The target is a plasmid stabilization system protein from unclassified Olsenella, possibly a single domain of it.

Target sequence: MTYRVLTTPAYEERFSTVLDYRLKYYGRRSAERLVSAQEKAQSLLGGTPFMGTSLVKADTAPEPGALRWVKVERYIAVYRAIEKDEAVVLLDLFHASENWRSRVAGYLRKE

Starting nanobody, numbered sequentially along the chain: QVQLQESGGGLVQAGGSLRLSCAASERSFFAYNVGWFRQGPGKEREFAAAITSIKERTYYADSVKGRFTISRDNDKNTVYLQMNSLKPDDTAVYYCAANRGLNVDTLFDPNAYTYWGQGTQVTVSS

The two are predicted to dock like this:
Amino acid sequence: MTYRVLTTPAYEERFSTVLDYRLKYYGRRSAERLVSAQEKAQSLLGGTPFMGTSLVKADTAPEPGALRWVKVERYIAVYRAIEKDEAVVLLDLFHASENWRSRVAGYLRKE
Amino acid sequence: QVQLQESGGGLVQAGGSLRLSCAASERSFFAYNVGWFRQGPGKEREFAAAITSIKERTYYADSVKGRFTISRDNDKNTVYLQMNSLKPDDTAVYYCAANRGLNVDTLFDPNAYTYWGQGTQVTVSS
């Protein structure tokens, strides 16, 4: 069974920002590589929704719905897999070199 | 912000052809998915064709497949819809629309599109 892969408005906005940055500074081929990497990640997540590394708070056990991440080129895509809906929801996107773990902490507190 | 302007609509006899254009002033237009939607009198807006950003994959509604061809010219920031073998049932207002959606499903859903043109009338007479 293949899960549907959905993106949030926040994810799409950040992806669009990254795409615009690469277009401006590195050109069309750089943008094509990013789009290809995103498509590949979505395909893999649809087939293997729990493949991403789990992000759990201290003292909590990982759950199927736990916040997870995968790499998309140099970026960290943060997502959840929702078993009930057979869906992967891509929540946010960060550059791997930034302090993204701190920024993603807000999602953990909102759980 | 993307501003879209359609052109090329008009009156044509059944079996004829028209080419619609959707022009944008935004330089990065090639990085948007572009869809064509149509709305006949008293009907819901329905998907006709789409072309993805950058890789330019194309998708068609079954009702137009083989007759319509979507293409893009990124140097002119323009997307075209070539409509051949037109039928009276193709009569509609045709809209172009653009989004940055990341899933194929968003290509078919008018609610997934952020920017819309004003529409151009296509009328196919018997």
């Amino acid at each position: 069974m293949t899960y549907r892969v959905l993106t949030t408005p926040a994810y799409e906005e950040r992806f669009s920002t990254v795409l615009d940055y690469r277009l401006k500074y590195y050109g069309r081929r750089s943008a094509e590589r990013l789009v290809s990497a995103q498509e590949k990640a979505q395909s893999l997540l649809g087939g293997t929704p729990f493949m991403g590394t789990s992000l759990v708070k201290a003292d909590t056990a990982p759950e199927p719905g736990a916040l997870r991440w995968v790499k998309v080129e140099r970026y960290i895509a943060v997502y959840r897999a929702i078993e009930k809906d057979e869906a992967v929801v891509l929540l946010d996107l960060f550059h791997a070199s930034e302090n993204w773990r701190s920024r993603v902490a807000g999602y953990l507190r909102k759980e | 912000q993307v501003q879209l302007q359609e052109s090329g609509g008009g009156l044509v006899q059944a079996g004829g052809s028209l080419r619609l254009s959707c022009a944008a002033s935004e330089r990065s237009f090639f990085a948007y998915n572009v869809g064509w939607f149509r709305q006949g009198p008293g009907k819901e807006r329905e998907f006709a064709a789409a072309i993805t950003s950058i890789k330019e994959r194309t998708y068609y509604a079954d009702s137009v497949k083989g007759r319509f061809t979507i293409s893009r010219d990124n140097d002119k920031n323009t997307v075209y819809l070539q409509m051949n073998s037109l039928k009276p049932d193709d009569t509609a207002v045709y809209y172009c629309a653009a989004n940055r959606g990341l899933n194929v499903d968003t290509l078919f859903d008018p609610n997934a599109y952020t920017y819309w043109g004003q529409g151009t009338q296509v009328t196919v007479s018997s």

All structures here are computed, and every statement about binding is a prediction from a modelled interface, not a measurement.

The first mutant changes the nanobody's arginine 100 to glutamine and asparagine 103 to leucine, both in CDR3. Arg100 forms a salt bridge with the target's Asp20 and hydrogen bonds to Ser16, while Asn103 only grazes the target's strand from Val5 to Thr7. The result is a large predicted loss, and the starting design remains the incumbent, the best so far. The mutant cannot be placed reliably on the target. Losing the charge opposite Asp20 is a plausible cause.

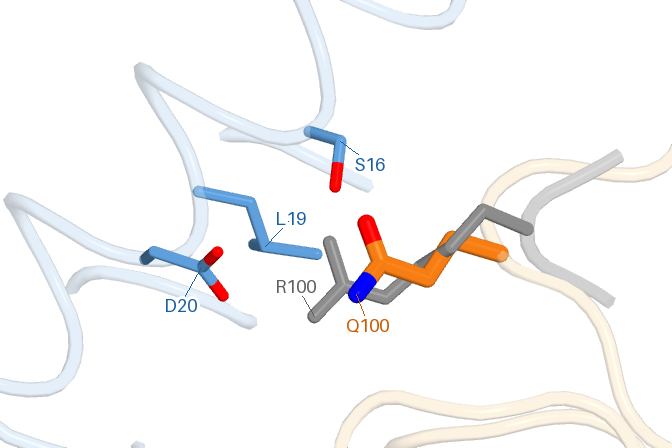
Arginine 100 to glutamine, overlaid on the earlier pose near Ser16, Leu19 and Asp20, with the old side chain gray, the new one orange and target residues blue. Only one of the repeated predictions is pictured each time, with dashes for its possible hydrogen bonds; the text counts only contacts that most of the models share.

Next come glutamate 56 to tryptophan in CDR2 and leucine 102 to serine in CDR3. Glu56 has no consistent partner, but Leu102 rests against the target's Thr7, Tyr11, Glu12, Phe15 and Gln38, and its backbone hydrogen bonds to Gln42. The modelled interaction gets weaker, and the mutant is dropped. Its placement is uncertain. Serine may be too small for that patch, or tryptophan too bulky for its own site.

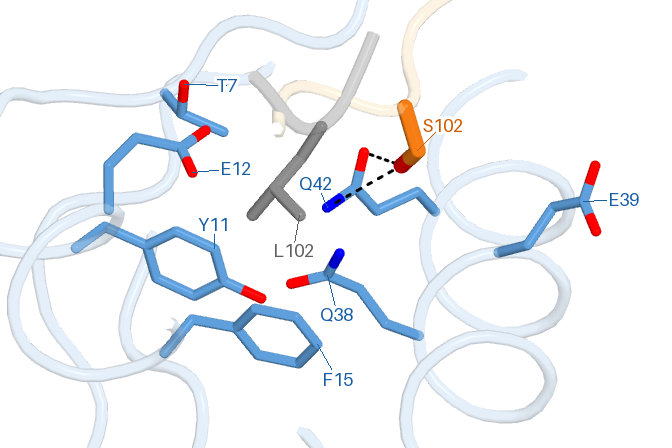
Leucine 102 to serine, with the target's Tyr11, Phe15, Gln38 and Gln42.

Phenylalanine 30 to arginine, in CDR1, is paired with arginine 100 to glutamine. Phe30 lies against the target's Leu23 and Arg28, and Arg100 holds Asp20. This mutant ranks far worse and is discarded. No dependable pose emerges. Besides giving up the salt bridge, it puts a positive charge where the target's Arg28 could repel it.

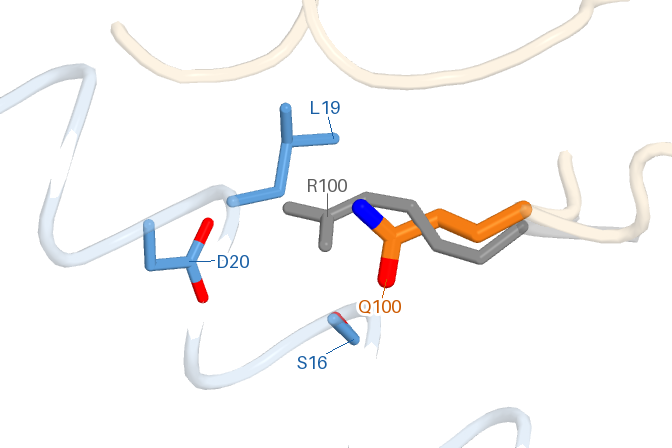
Arginine 100 to glutamine on the earlier pose, beside the target's Ser16, Leu19 and Asp20.

Within CDR3, glycine 101 goes to proline and asparagine 103 to arginine. Gly101 brushes the target's Glu12, and Asn103 skims its strand. The mutant is expected to be a weaker binder, so the incumbent stays. Without a trustworthy pose, contacts cannot explain the loss, though proline could constrain the loop and arginine could crowd the strand.

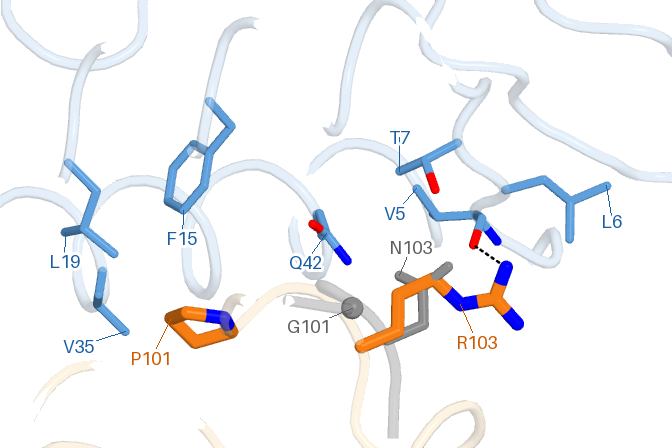
Glycine 101 to proline and asparagine 103 to arginine, with target residues including Val5, Leu6, Thr7 and Phe15.

Another mutant takes serine 28 to asparagine in CDR1 and glycine 101 to arginine. Ser28 has no regular contact, and Gly101 offers no side chain to the target's Glu12. The modelled interaction gets stronger, and this becomes the incumbent. Asn28 now meets the target's Leu23, while Arg101 lies along Glu12 and forms a salt bridge with it. Pairing with that acid probably helps, although Asn28 may share the credit.

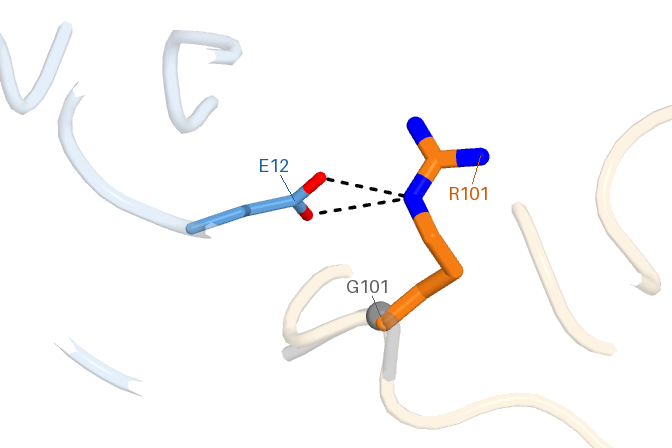
Glycine 101 to arginine, beside the target's Glu12.

Arginine 57 to glutamine, in CDR2, comes with leucine 102 to arginine. In this incumbent Arg57 makes only glancing contact with the target's Glu39, while Leu102 fills the patch by Tyr11 and Phe15 and hydrogen bonds through its backbone to Glu12 and Gln42. A large predicted loss rules the mutant out. Its pose is unresolved, but a long, charged side chain may fit poorly in that partly aromatic patch.

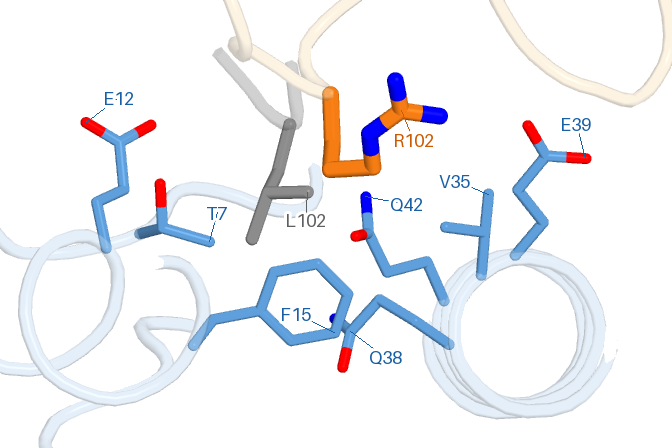
Leucine 102 to arginine on the earlier pose, among target residues including Glu12, Phe15, Gln38 and Gln42.

Now asparagine 28 goes to glutamine and leucine 102 to phenylalanine. Asn28 touches the target's Leu23, and Leu102 occupies its usual patch. The mutant ranks much worse and is set aside. The nanobody shifts: Gln28 hydrogen bonds to the target's Ser16 and Asp20 and touches Leu19, but Phe102 hardly reaches Gln42. Arg100 and Arg101 both lose their salt bridges, and the new contacts apparently cannot make up for a displaced CDR3.

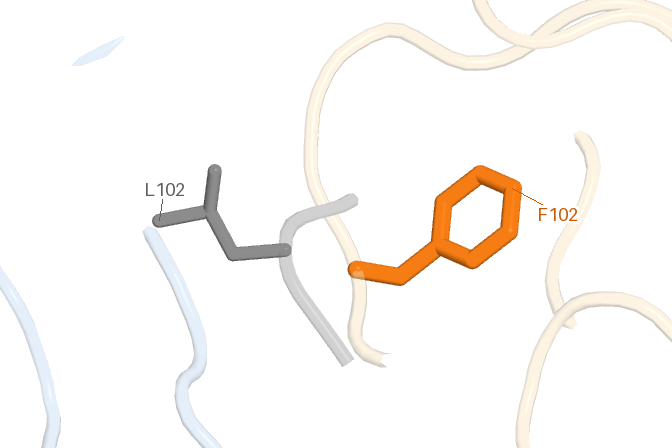
Leucine 102 to phenylalanine, with the old binder overlaid on the new pose and no target residue near enough to draw.

The following substitutions are phenylalanine 30 to isoleucine and, in CDR3, threonine 106 to serine. Phe30 sits on the target's Leu23 and Arg28, whereas Thr106 has no lasting contact. There is a predicted gain, and both are carried forward. Ile30 keeps the same partners, and Ser106 stays free. Elsewhere, Asn28 gains a hydrogen bond to the target's Asp20, and the nanobody's Ile54 reaches Leu19 and Leu23. A smaller hydrophobic residue at 30 may let neighbouring loops settle closer, though its effect is not isolated.

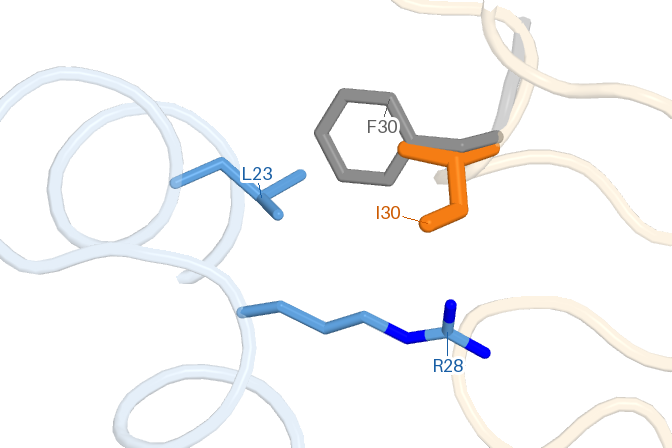
Phenylalanine 30 to isoleucine, with the old binder overlaid on the new pose by the target's Leu23 and Arg28.

Lysine 55 to leucine, in CDR2, accompanies leucine 102 to glutamine. Lys55 touches the target's Val35, hydrogen bonds to Ser36 and forms a salt bridge with Glu39. Leu102 still lies by Tyr11, Phe15 and Gln38. This mutant is expected to be a stronger binder and takes over as incumbent. Leu55 nestles against the target's Glu32, Val35 and Ser36. Gln102 keeps contact with Tyr11, Phe15 and Gln42 and adds a hydrogen bond to Gln38, while the nanobody's Asn103 gains one to Thr7. Hydrophobic cover on the helix, the new hydrogen bonds, or both may outweigh the lost lysine contacts.

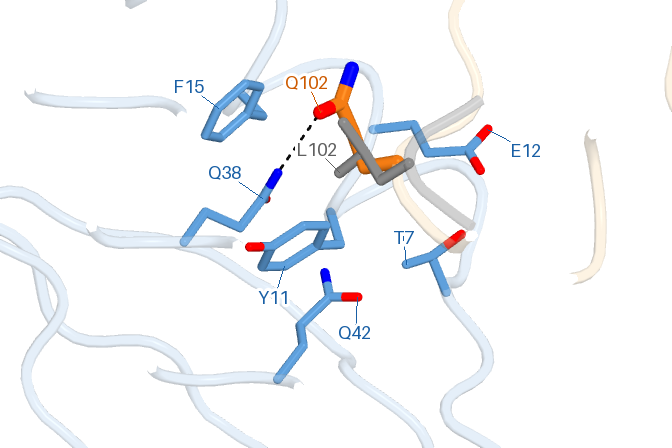
Leucine 102 to glutamine, with the target's Tyr11, Phe15, Gln38 and Gln42.

The same sites change again, leucine 55 to isoleucine and glutamine 102 to asparagine. Leu55 covers the target's Glu32, Val35 and Ser36, and Gln102 hydrogen bonds to Gln38. The modelled interaction gets much weaker, and neither substitution is kept. Ile55 misses Ser36, Asn102 stays in the patch without that hydrogen bond, and Asn103 no longer rests on the target's Thr7. Shorter reach and altered branching may loosen the fit, though these modest changes hardly explain so large a loss.

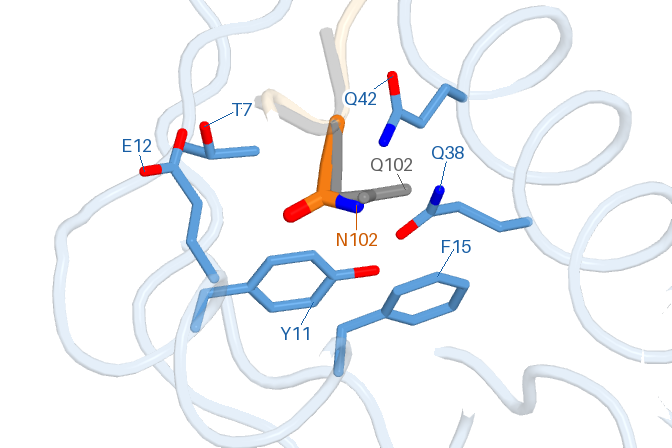
Glutamine 102 to asparagine, with the target's Thr7, Tyr11, Phe15 and Gln38.

Arginine 57 to lysine is combined with glutamine 102 to leucine. Arg57 now has a salt bridge to the target's Glu39, and Gln102 its bond to Gln38. Predicted binding is about level, so the incumbent holds. Lys57 preserves the bridge, and Leu102 lies against the target's Thr7, Tyr11, Glu12 and Phe15. The hydrogen bonds to Gln38 and Thr7 disappear, as does Leu55's contact with Ser36. Keeping the charge at 57 and a similar size at 102 seems sufficient.

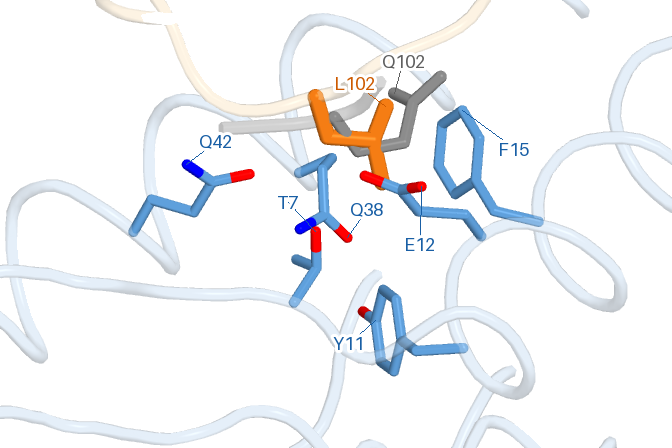
Glutamine 102 to leucine, with the target's Thr7, Tyr11, Glu12 and Phe15.

The next mutant changes arginine 57 to glutamate and arginine 101 to aspartate. These arginines pair with the target's Glu39 and Glu12, respectively. It ranks far worse and goes no further. Each new acid sits close to a target acid, and Gln102 loses its hold on the target's Tyr11 and Gln42. Repulsion in place of attraction is the likely reason.

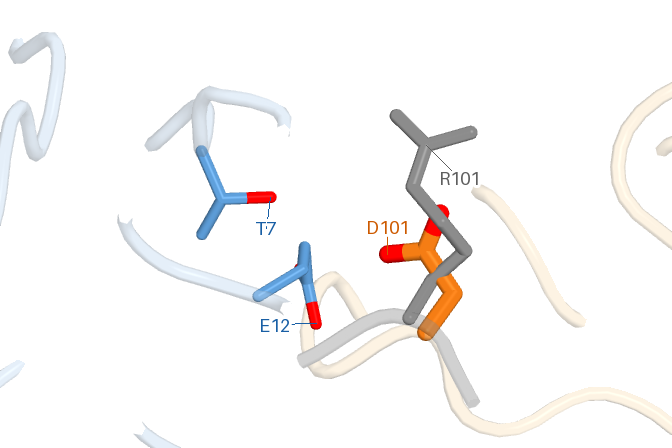
Arginine 101 to aspartate, beside the target's Thr7 and Glu12.

Isoleucine 54 to lysine, in CDR2, joins arginine 100 to tyrosine. Ile54 sits among the target's Leu19, Leu23, Ala31, Glu32 and Val35, with a backbone hydrogen bond to Arg28. Arg100 lies on Ser16 and pairs with Asp20. The predicted loss is large, leaving the incumbent in place. No pose can be trusted, but putting a charge into a mostly hydrophobic site and removing a salt bridge could each be costly.

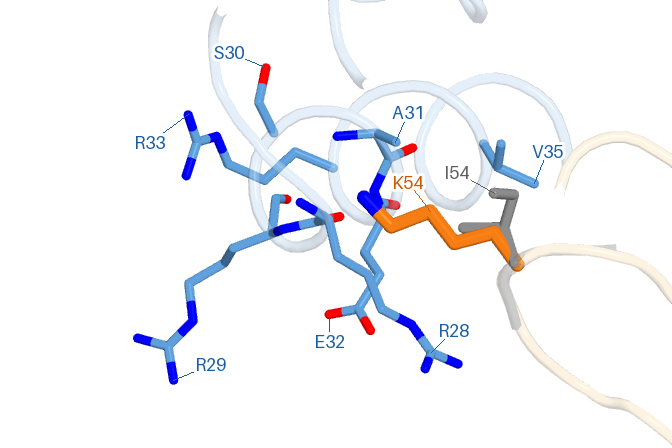
Isoleucine 54 to lysine on the earlier pose, near the target's Arg28, Ala31, Glu32 and Val35.

Asparagine 28 to valine arrives with arginine 101 to glutamine. Asn28 hydrogen bonds to the target's Asp20, and Arg101 bridges to Glu12. The mutant is expected to be a much weaker binder and is rejected. Val28 finds no stable partner, Gln101 merely grazes the target's Thr7 and Glu12, and Gln102 leaves Tyr11. Weakening the hold on both acids probably accounts for the drop.

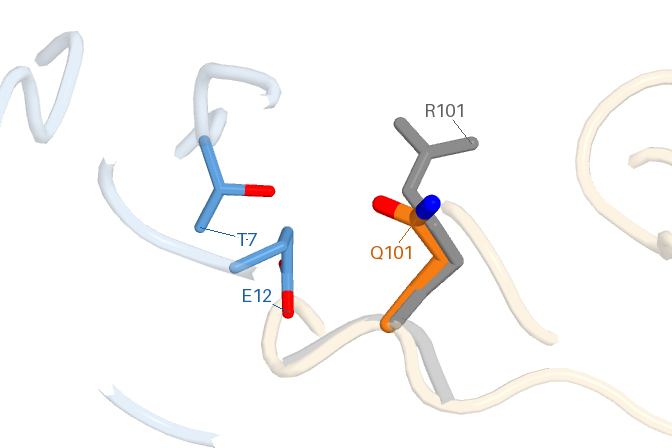
Arginine 101 to glutamine, beside the target's Thr7 and Glu12.

In CDR3, glutamine 102 goes to leucine and asparagine 103 to leucine. Gln102 bonds to the target's Gln38 and Gln42, while Asn103 touches Leu6 and hydrogen bonds to Thr7 and the Val5 backbone. The ranking is essentially unchanged, and the incumbent remains. Leu102 contacts the target's Tyr11, Glu12 and Phe15, its backbone now bonding to Glu12, and Leu103 lies along Val5 to Thr7. Packing seems able to replace hydrogen bonding here. That tolerance also points to position 100 as the likelier problem in the first mutant.

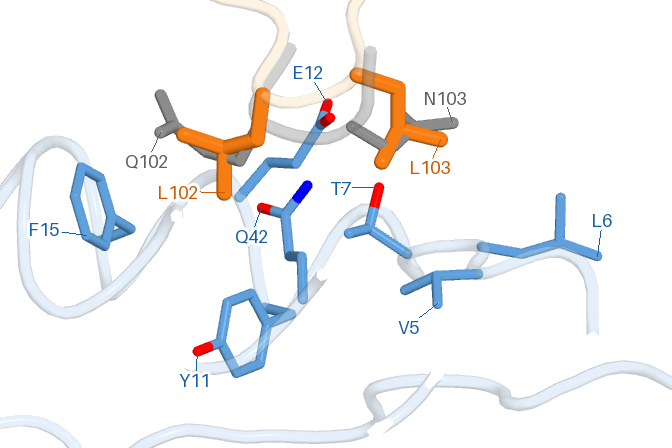
Glutamine 102 to leucine and asparagine 103 to leucine, with target residues including Val5, Thr7, Tyr11 and Phe15.

Arginine 100 to lysine and arginine 101 to threonine alter the residues paired with the target's Asp20 and Glu12. The modelled interaction gets weaker, so both arginines stay. Lys100 keeps the Asp20 bridge and hydrogen bonds to Ser16, but Thr101 offers Glu12 only a hydrogen bond, and Asn103 loses the target's Thr7. The missing charge at 101 is a likely contributor, although lysine may also be an imperfect replacement.

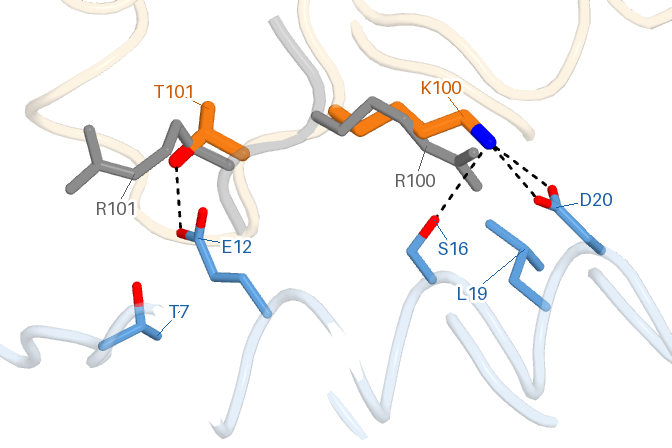
Arginine 100 to lysine and arginine 101 to threonine, with the target's Glu12, Ser16 and Asp20.

Then arginine 100 goes to glutamine and glutamine 102 to tryptophan. Arg100 bridges to the target's Asp20, and Gln102 sits by Tyr11, Phe15 and Gln38. This brings a predicted loss, and the mutant is dropped. Gln100 manages a hydrogen bond to Asp20. Trp102 leaves the target's Tyr11 and Gln38 for Glu12, Ser16 and Leu19, keeping Phe15 and Gln42, while Asn103 loosens from the strand. Lost charge and added bulk may both matter.

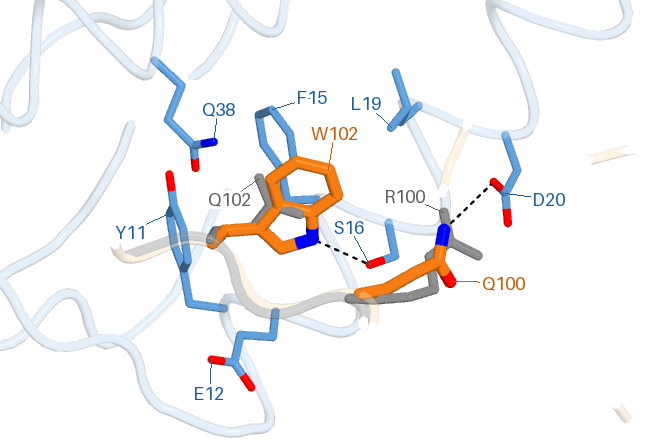
Arginine 100 to glutamine and glutamine 102 to tryptophan, with target residues including Phe15, Ser16, Leu19 and Asp20.

Asparagine 28 to histidine is coupled with arginine 57 to asparagine. The original residues engage the target's Asp20 and Glu39, respectively. The mutant ranks worse and is not kept. His28 has no persistent contact, Asn57 makes a hydrogen bond in place of the salt bridge, and Gln102 slips off the target's Tyr11. Again, poorer pairing with the target's acids is a reasonable explanation.

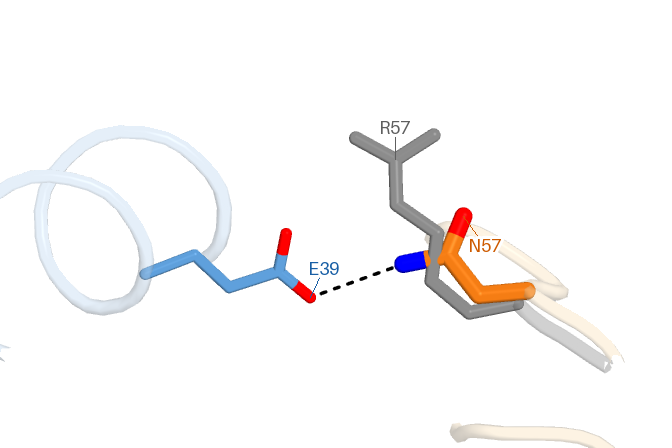
Arginine 57 to asparagine, beside the target's Glu39.

In CDR2, isoleucine 54 goes to valine and glutamate 56 to aspartate. Ile54 fills the site between the target's Leu19, Leu23 and Val35, and Glu56 now forms a salt bridge with Arg28. There is no clear predicted gain or loss, so the incumbent stands. Val54 gives up Leu23 but keeps its other partners, and Asp56 retains the bridge. Slightly shorter side chains appear acceptable here when their chemistry is preserved.

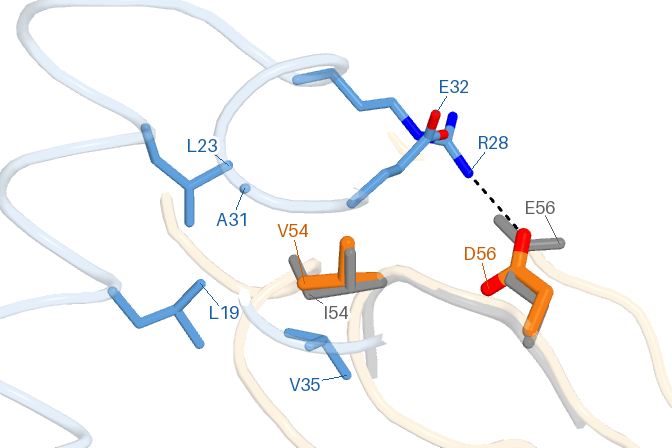
Isoleucine 54 to valine and glutamate 56 to aspartate, with the target's Leu19, Leu23, Arg28 and Val35.

That incumbent is the best design overall. It carries Asn28, Ile30, Leu55, Arg101, Gln102 and Ser106 in place of the starting residues, ranks far better than the start, and has a confidently predicted interface.

Final nanobody: QVQLQESGGGLVQAGGSLRLSCAASERNFIAYNVGWFRQGPGKEREFAAAITSILERTYYADSVKGRFTISRDNDKNTVYLQMNSLKPDDTAVYYCAANRRQNVDSLFDPNAYTYWGQGTQVTVSS

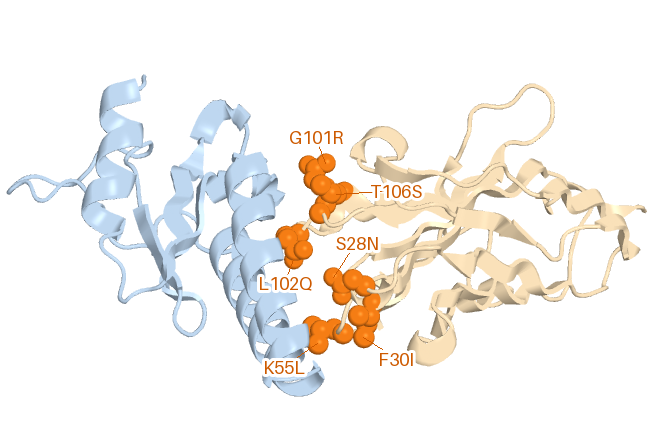
The final complex, with the target pale blue, the nanobody pale orange and side chains that differ from the start as orange spheres.

The predictions favor a binder that matches this target's charges and covers the hydrophobic surface between them, though paired substitutions leave individual contributions uncertain. Binder positions 57, 100 and 101 want positive side chains opposite the target's Glu39, Asp20 and Glu12. Arginine suits all three, and lysine also serves at 57. Asparagine at 28 adds a hydrogen bond to Asp20, and an acid at 56 complements the target's Arg28.

Aliphatic residues are favored at binder positions 30, 54 and 55, against the target's Leu19, Leu23 and Val35: isoleucine at 30, isoleucine or valine at 54, and leucine at 55. Position 102 suits a medium-sized neutral residue, glutamine or leucine, against Tyr11 and Phe15, with its backbone near Gln42. Asparagine or leucine at 103 can line the target's strand. The modelled losses argue against removing or reversing the positive charges, putting positive residues at 30 or 54, and giving 102 a short, aromatic or positively charged side chain.